# Mutations at the interface of a thioredoxin minibinder

The starting design is a 68-residue minibinder that lays its third strand against thioredoxin from Bacteroidota.

Target sequence: MKVQELTKTEFLKKVANYEASPNKWVYKGDKPCIVDFYATWCGPCKMVAPILEELAEEYAGKIDIYKVDTEKEEGLAASFGIRSIPSLLFCPMNGQPQMAKGAMGKADFKKAINEVLLKKE

Starting design: DPEAERRRRLAPVALRLAREYLEERGQAEGVTYTVAFGPDGVFRVRARNPRGEVTPSYFSVDELEAAQ

On that strand, Pro56 rests against target Trp41 and Ile85, Ser57 and Phe59 meet target Arg83, and Tyr58 pairs its backbone with target Ile82. Binder Arg44, Arg46 and Glu63 form salt bridges with target Glu74, Glu71 and Arg83, respectively.

All structures and binding changes described here are computed by a model, not measured. Each variant is made from, and compared with, the best design so far, called the incumbent.

## 1. Val42Tyr

Val42Tyr lowers computed binding. The valine, on the binder's second strand, lies against target Glu74 and Ala78, whereas the variant cannot be placed reliably. Tyrosine may be too large to fit against this target helix.

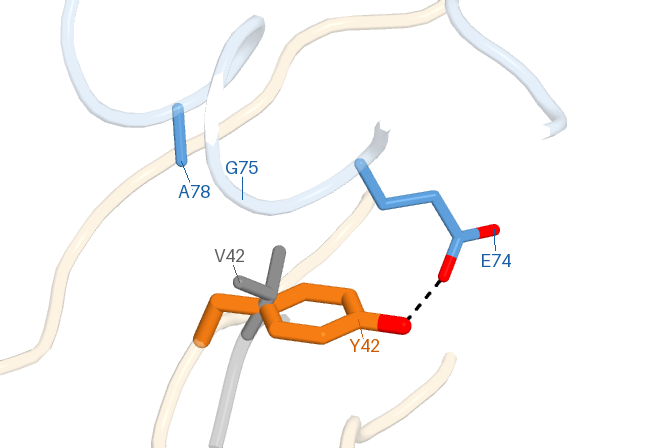
Val42Tyr, with the old side chain in gray, the new one in orange, and target Glu74, Gly75 and Ala78 in blue. Throughout, dashed lines are the polar contacts of just the one model drawn; the text goes by what most predictions agree on, which may be fewer bonds.

## 2. Arg46Met

With Arg46Met, the design is a poorer predicted binder. Neutral methionine cannot replace this second-strand arginine's salt bridge to target Glu71, and the pose becomes uncertain. The charge pair probably helps orient the binder.

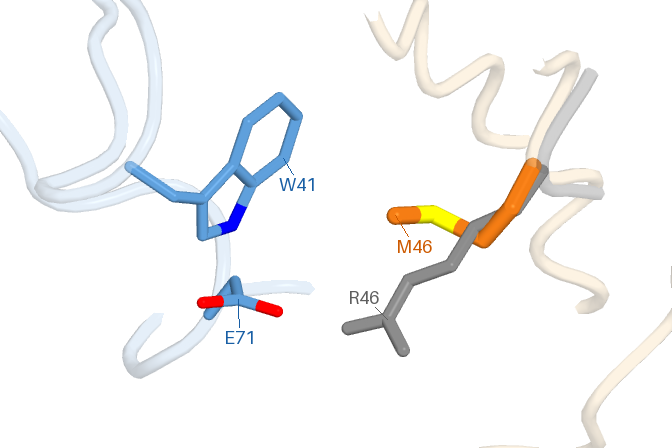
Arg46Met beside target Trp41 and Glu71.

## 3. Pro56Ile/Tyr58Leu

Pro56Ile/Tyr58Leu weakens the modelled interaction. In the incumbent, Pro56 touches target Trp41 and Ile85, while Tyr58 hydrogen-bonds to target Thr70 and Glu71 and nestles among Glu74, Ala77, Ala78 and Ile82. The variant has no dependable pose. Leucine lacks tyrosine's ring and hydroxyl, but either mutation could be responsible.

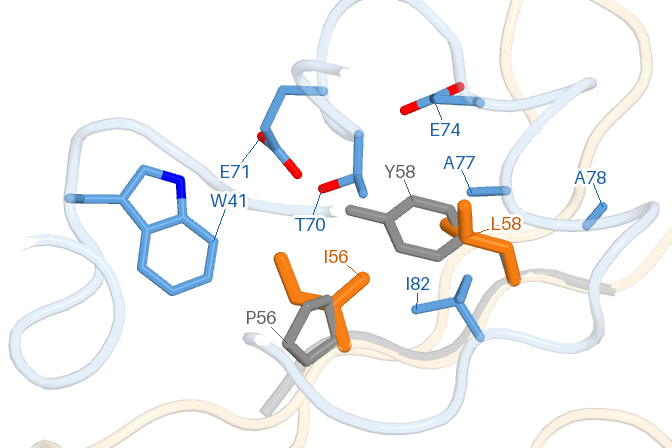
Pro56Ile/Tyr58Leu laid onto the earlier pose, with target residues including Trp41, Thr70, Glu71 and Ile82.

## 4. Ser57Glu

Ser57Glu makes the design less likely to bind, by the model. The serine contacts target Arg83, so glutamate might seem a natural partner, yet no clear pose emerges. Room along the third strand may matter more than complementary charge.

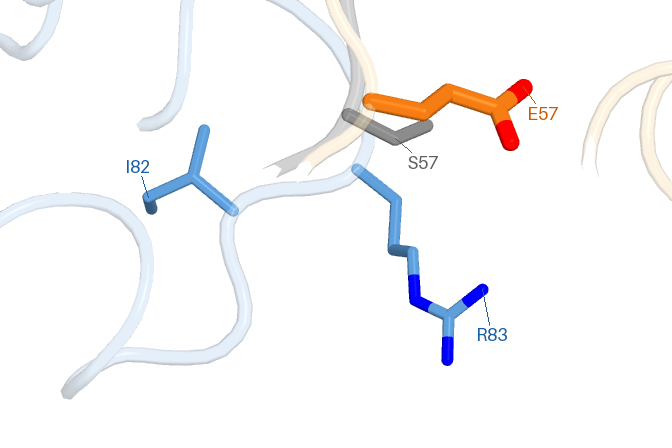
Ser57Glu beside target Ile82 and Arg83.

## 5. Gly38Arg/Ser60Thr

With Gly38Arg/Ser60Thr, computed binding rises sharply, and the variant becomes the incumbent. Gly38, on the first strand, only grazes target Glu74; arginine lies against it and forms a salt bridge. In a binder loop, Thr60 turns serine's marginal contact with target Ala78 into packing, plausibly through its extra methyl group. The two contributions cannot be separated.

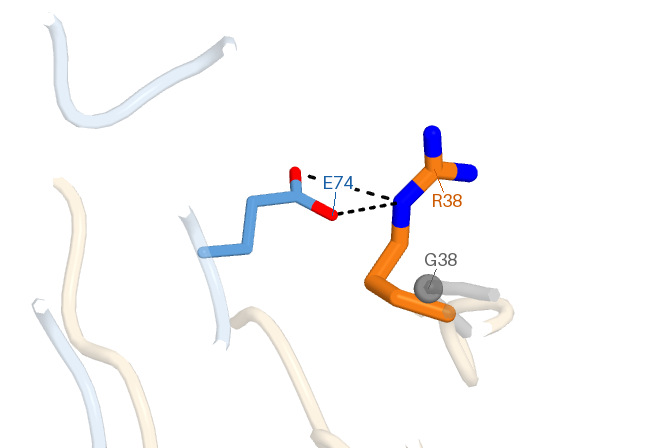
Gly38Arg with target Glu74.

## 6. Pro56Phe

Pro56Phe gives a far poorer predicted binder. Proline's compact ring fits against target Trp41 and Ile85, but with phenylalanine the binder's placement is unresolved. Although the patch is hydrophobic, the larger ring may crowd it, and proline's backbone restraint is lost.

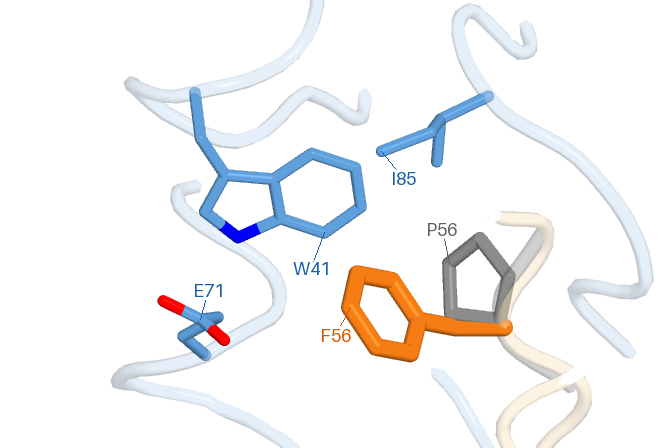
Pro56Phe laid onto the earlier pose, near target Trp41, Glu71 and Ile85.

## 7. Phe59Asn

After Phe59Asn, the modelled interaction is much weaker. The third-strand phenylalanine lies against target Arg83, and the variant lacks a trustworthy pose. Small, polar asparagine probably cannot replace the broad surface that an aromatic ring offers arginine.

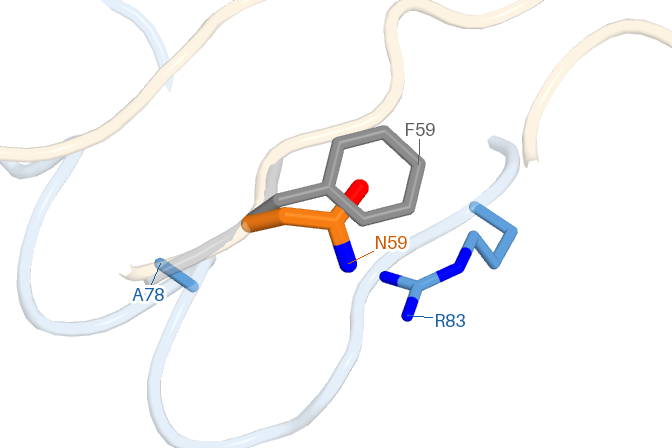
Phe59Asn laid onto the earlier pose, near target Ala78 and Arg83.

## 8. Pro56Ile

Pro56Ile, now on its own, sends computed binding down. Isoleucine keeps the contacts with target Trp41 and Ile85, while binder Tyr58 shifts its hydrogen bond with target Thr70 to that residue's backbone. These small differences do not clearly explain the loss; proline's shape or rigidity may matter.

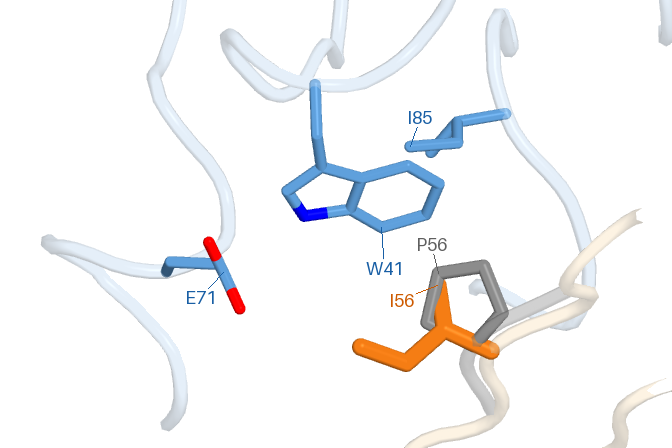
Pro56Ile with target Trp41, Glu71 and Ile85.

## 9. Asp40Val

Asp40Val yields a far better predicted binder and is carried forward. The loop aspartate has no consistent target contact, whereas valine settles against target Glu74 and Gly75. Added packing and the removal of a negative charge near Glu74 may both help. The gain comes although binder Tyr58 loses a hydrogen bond to target Thr70.

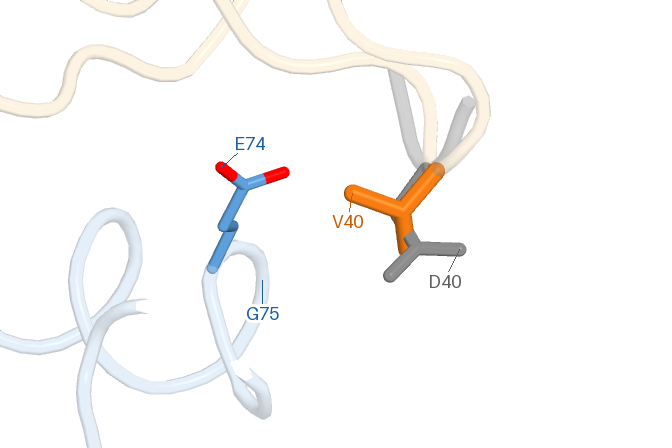
Asp40Val beside target Glu74 and Gly75.

## 10. Tyr21Gln/Glu63Tyr

With Tyr21Gln/Glu63Tyr, computed binding falls steeply. Tyr21, on the first helix, touches target Arg83 and Ser84, but glutamine finds no lasting partner. On the second helix, Glu63's salt bridge to target Arg83 gives way to a tyrosine contact with target Gln96, and the binder sits differently. Either loss could unsettle the original arrangement.

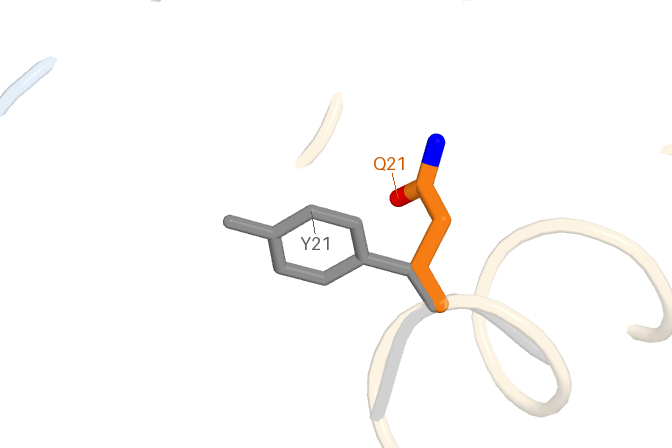
Tyr21Gln, with the old binder laid onto the new pose and no target residue close enough to draw.

## 11. Arg7Gln

Arg7Gln leaves computed binding essentially unchanged, and the incumbent stays. Neither side chain at this first-helix position consistently reaches the target, which probably explains the indifference.

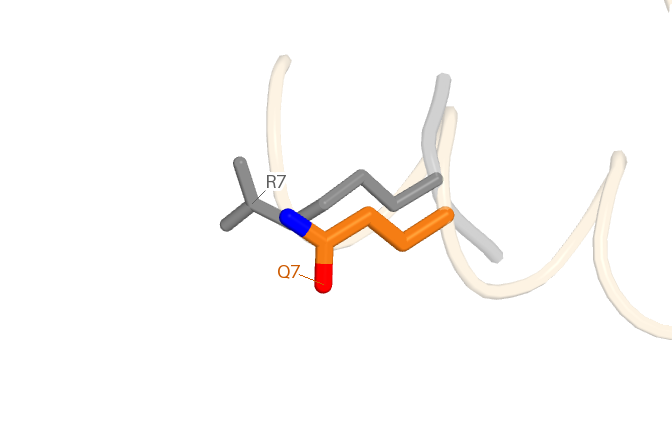
Arg7Gln, with no target residue near enough to show.

## 12. Tyr58Asn

Tyr58Asn makes binding much less likely, by the model. The tyrosine sits among target Thr70, Glu74, Ala77, Ala78 and Ile82, and its backbone hydrogen-bonds to target Ile82 and Arg83. With asparagine, no reliable pose is found. The shorter side chain probably leaves this site underfilled, as leucine may in variant 3.

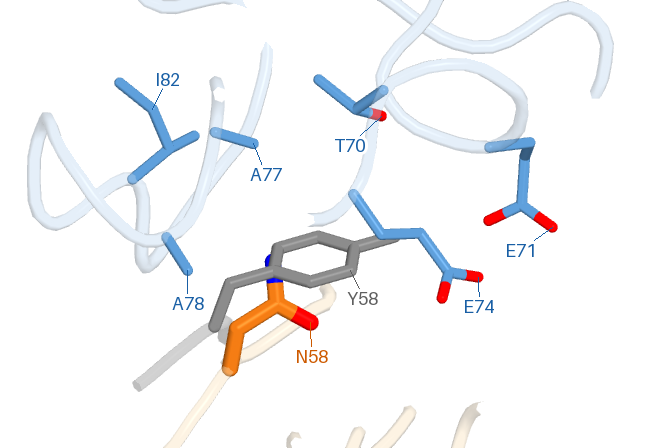
Tyr58Asn among target Thr70, Glu71, Glu74, Ala77, Ala78 and Ile82.

## 13. Tyr21Glu

Under Tyr21Glu, the modelled interaction gets weaker. Glutamate still touches target Arg83 and gains a salt bridge to target Lys101, but loses tyrosine's packing and hydrogen bond with target Ser84, which now bonds to binder Arg25. The new polar contacts apparently do not make up for the ring.

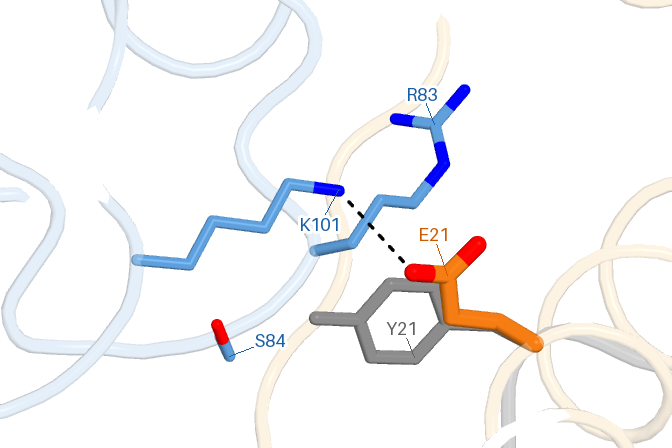
Tyr21Glu with target Arg83, Ser84 and Lys101.

## 14. Ser57Phe

Ser57Phe produces a much poorer predicted binder. In the incumbent, the serine touches target Arg83 and hydrogen-bonds to its backbone; the variant's placement is uncertain. So close to the target's main chain, a bulky ring probably has no room.

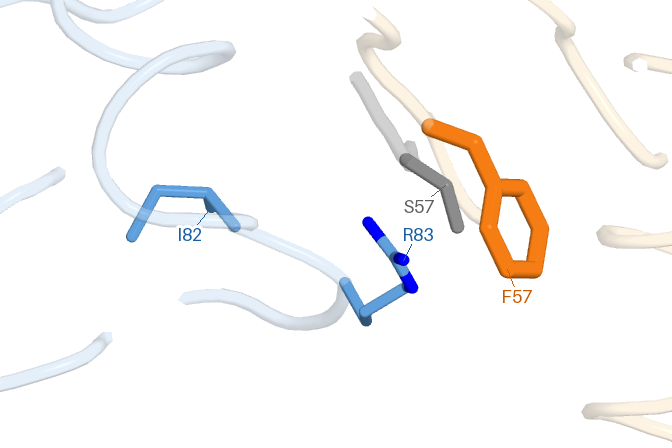
Ser57Phe beside target Ile82 and Arg83.

## 15. Tyr21Phe

With Tyr21Phe, computed binding holds about level, and the incumbent keeps its tyrosine. Phenylalanine preserves the packing against target Arg83 and Ser84 without the hydrogen bond to Ser84. Together with Tyr21Glu, this suggests that the ring matters more than the hydroxyl.

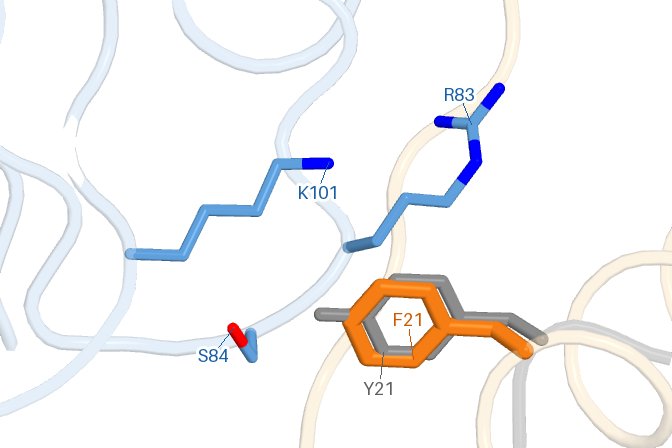
Tyr21Phe with target Arg83, Ser84 and Lys101.

## 16. Ser57Leu/Phe59Tyr

Ser57Leu/Phe59Tyr greatly weakens the modelled interaction. Both original residues contact target Arg83, and the variant cannot be positioned with confidence. Crowding by leucine would fit the glutamate and phenylalanine results at binder position 57, but the added hydroxyl at 59 is not tested alone.

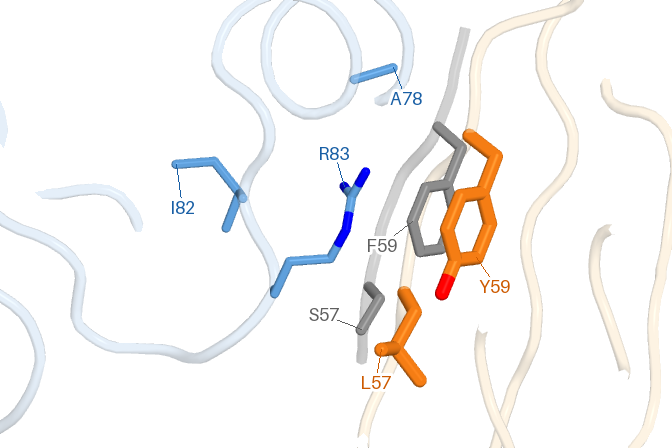
Ser57Leu/Phe59Tyr near target Ala78, Ile82 and Arg83.

## 17. Ser57Ala

Ser57Ala raises computed binding and is retained. Alanine gives up the hydrogen bond to the backbone of target Arg83 but still touches that residue. Nearby, binder Thr55 gains a hydrogen bond to the backbone of target Ile85, and binder Pro56 gains a backbone-to-backbone bond with target Ser84. A small methyl group may let the strand align better with the target loop.

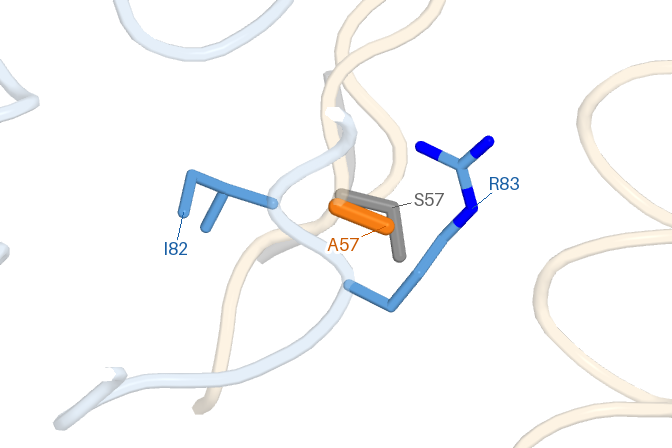
Ser57Ala beside target Ile82 and Arg83.

## The final design and what the target favors

The best design carries Gly38Arg/Asp40Val/Ser57Ala/Ser60Thr. It is a far better predicted binder than the start, with a confidently modelled interface.

Final design: DPEAERRRRLAPVALRLAREYLEERGQAEGVTYTVAFRPVGVFRVRARNPRGEVTPAYFTVDELEAAQ

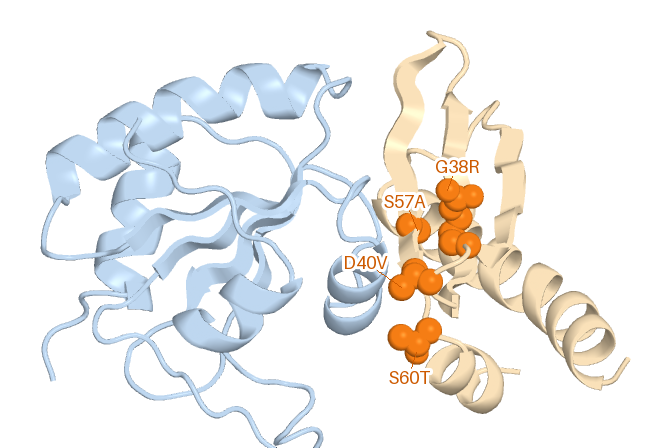
The final complex, with the target in pale blue, the binder in pale orange and the side chains that differ from the start as orange spheres.

The predictions favor a binder strand fitted closely to the target loop from Ile82 to Ile85. On that strand they prefer proline at 56 against target Trp41, a small alanine at 57, tyrosine at 58 between the target's loop and helix, and phenylalanine at 59 against target Arg83. An aromatic ring at binder position 21 also suits target Arg83 and Ser84.

Near target Glu71 and Glu74, the favored binder offers arginines at 38, 44 and 46, with compact valines at 40 and 42, while its Thr60 meets target Ala78. Binder Arg38 and Thr60 are supported only as a pair, and Arg44 is never varied. The predictions argue against extra bulk at binder positions 42, 56 and 57, small polar replacements at 58 and 59, acidic residues at 21 and 40, and loss of the positive charge at 46.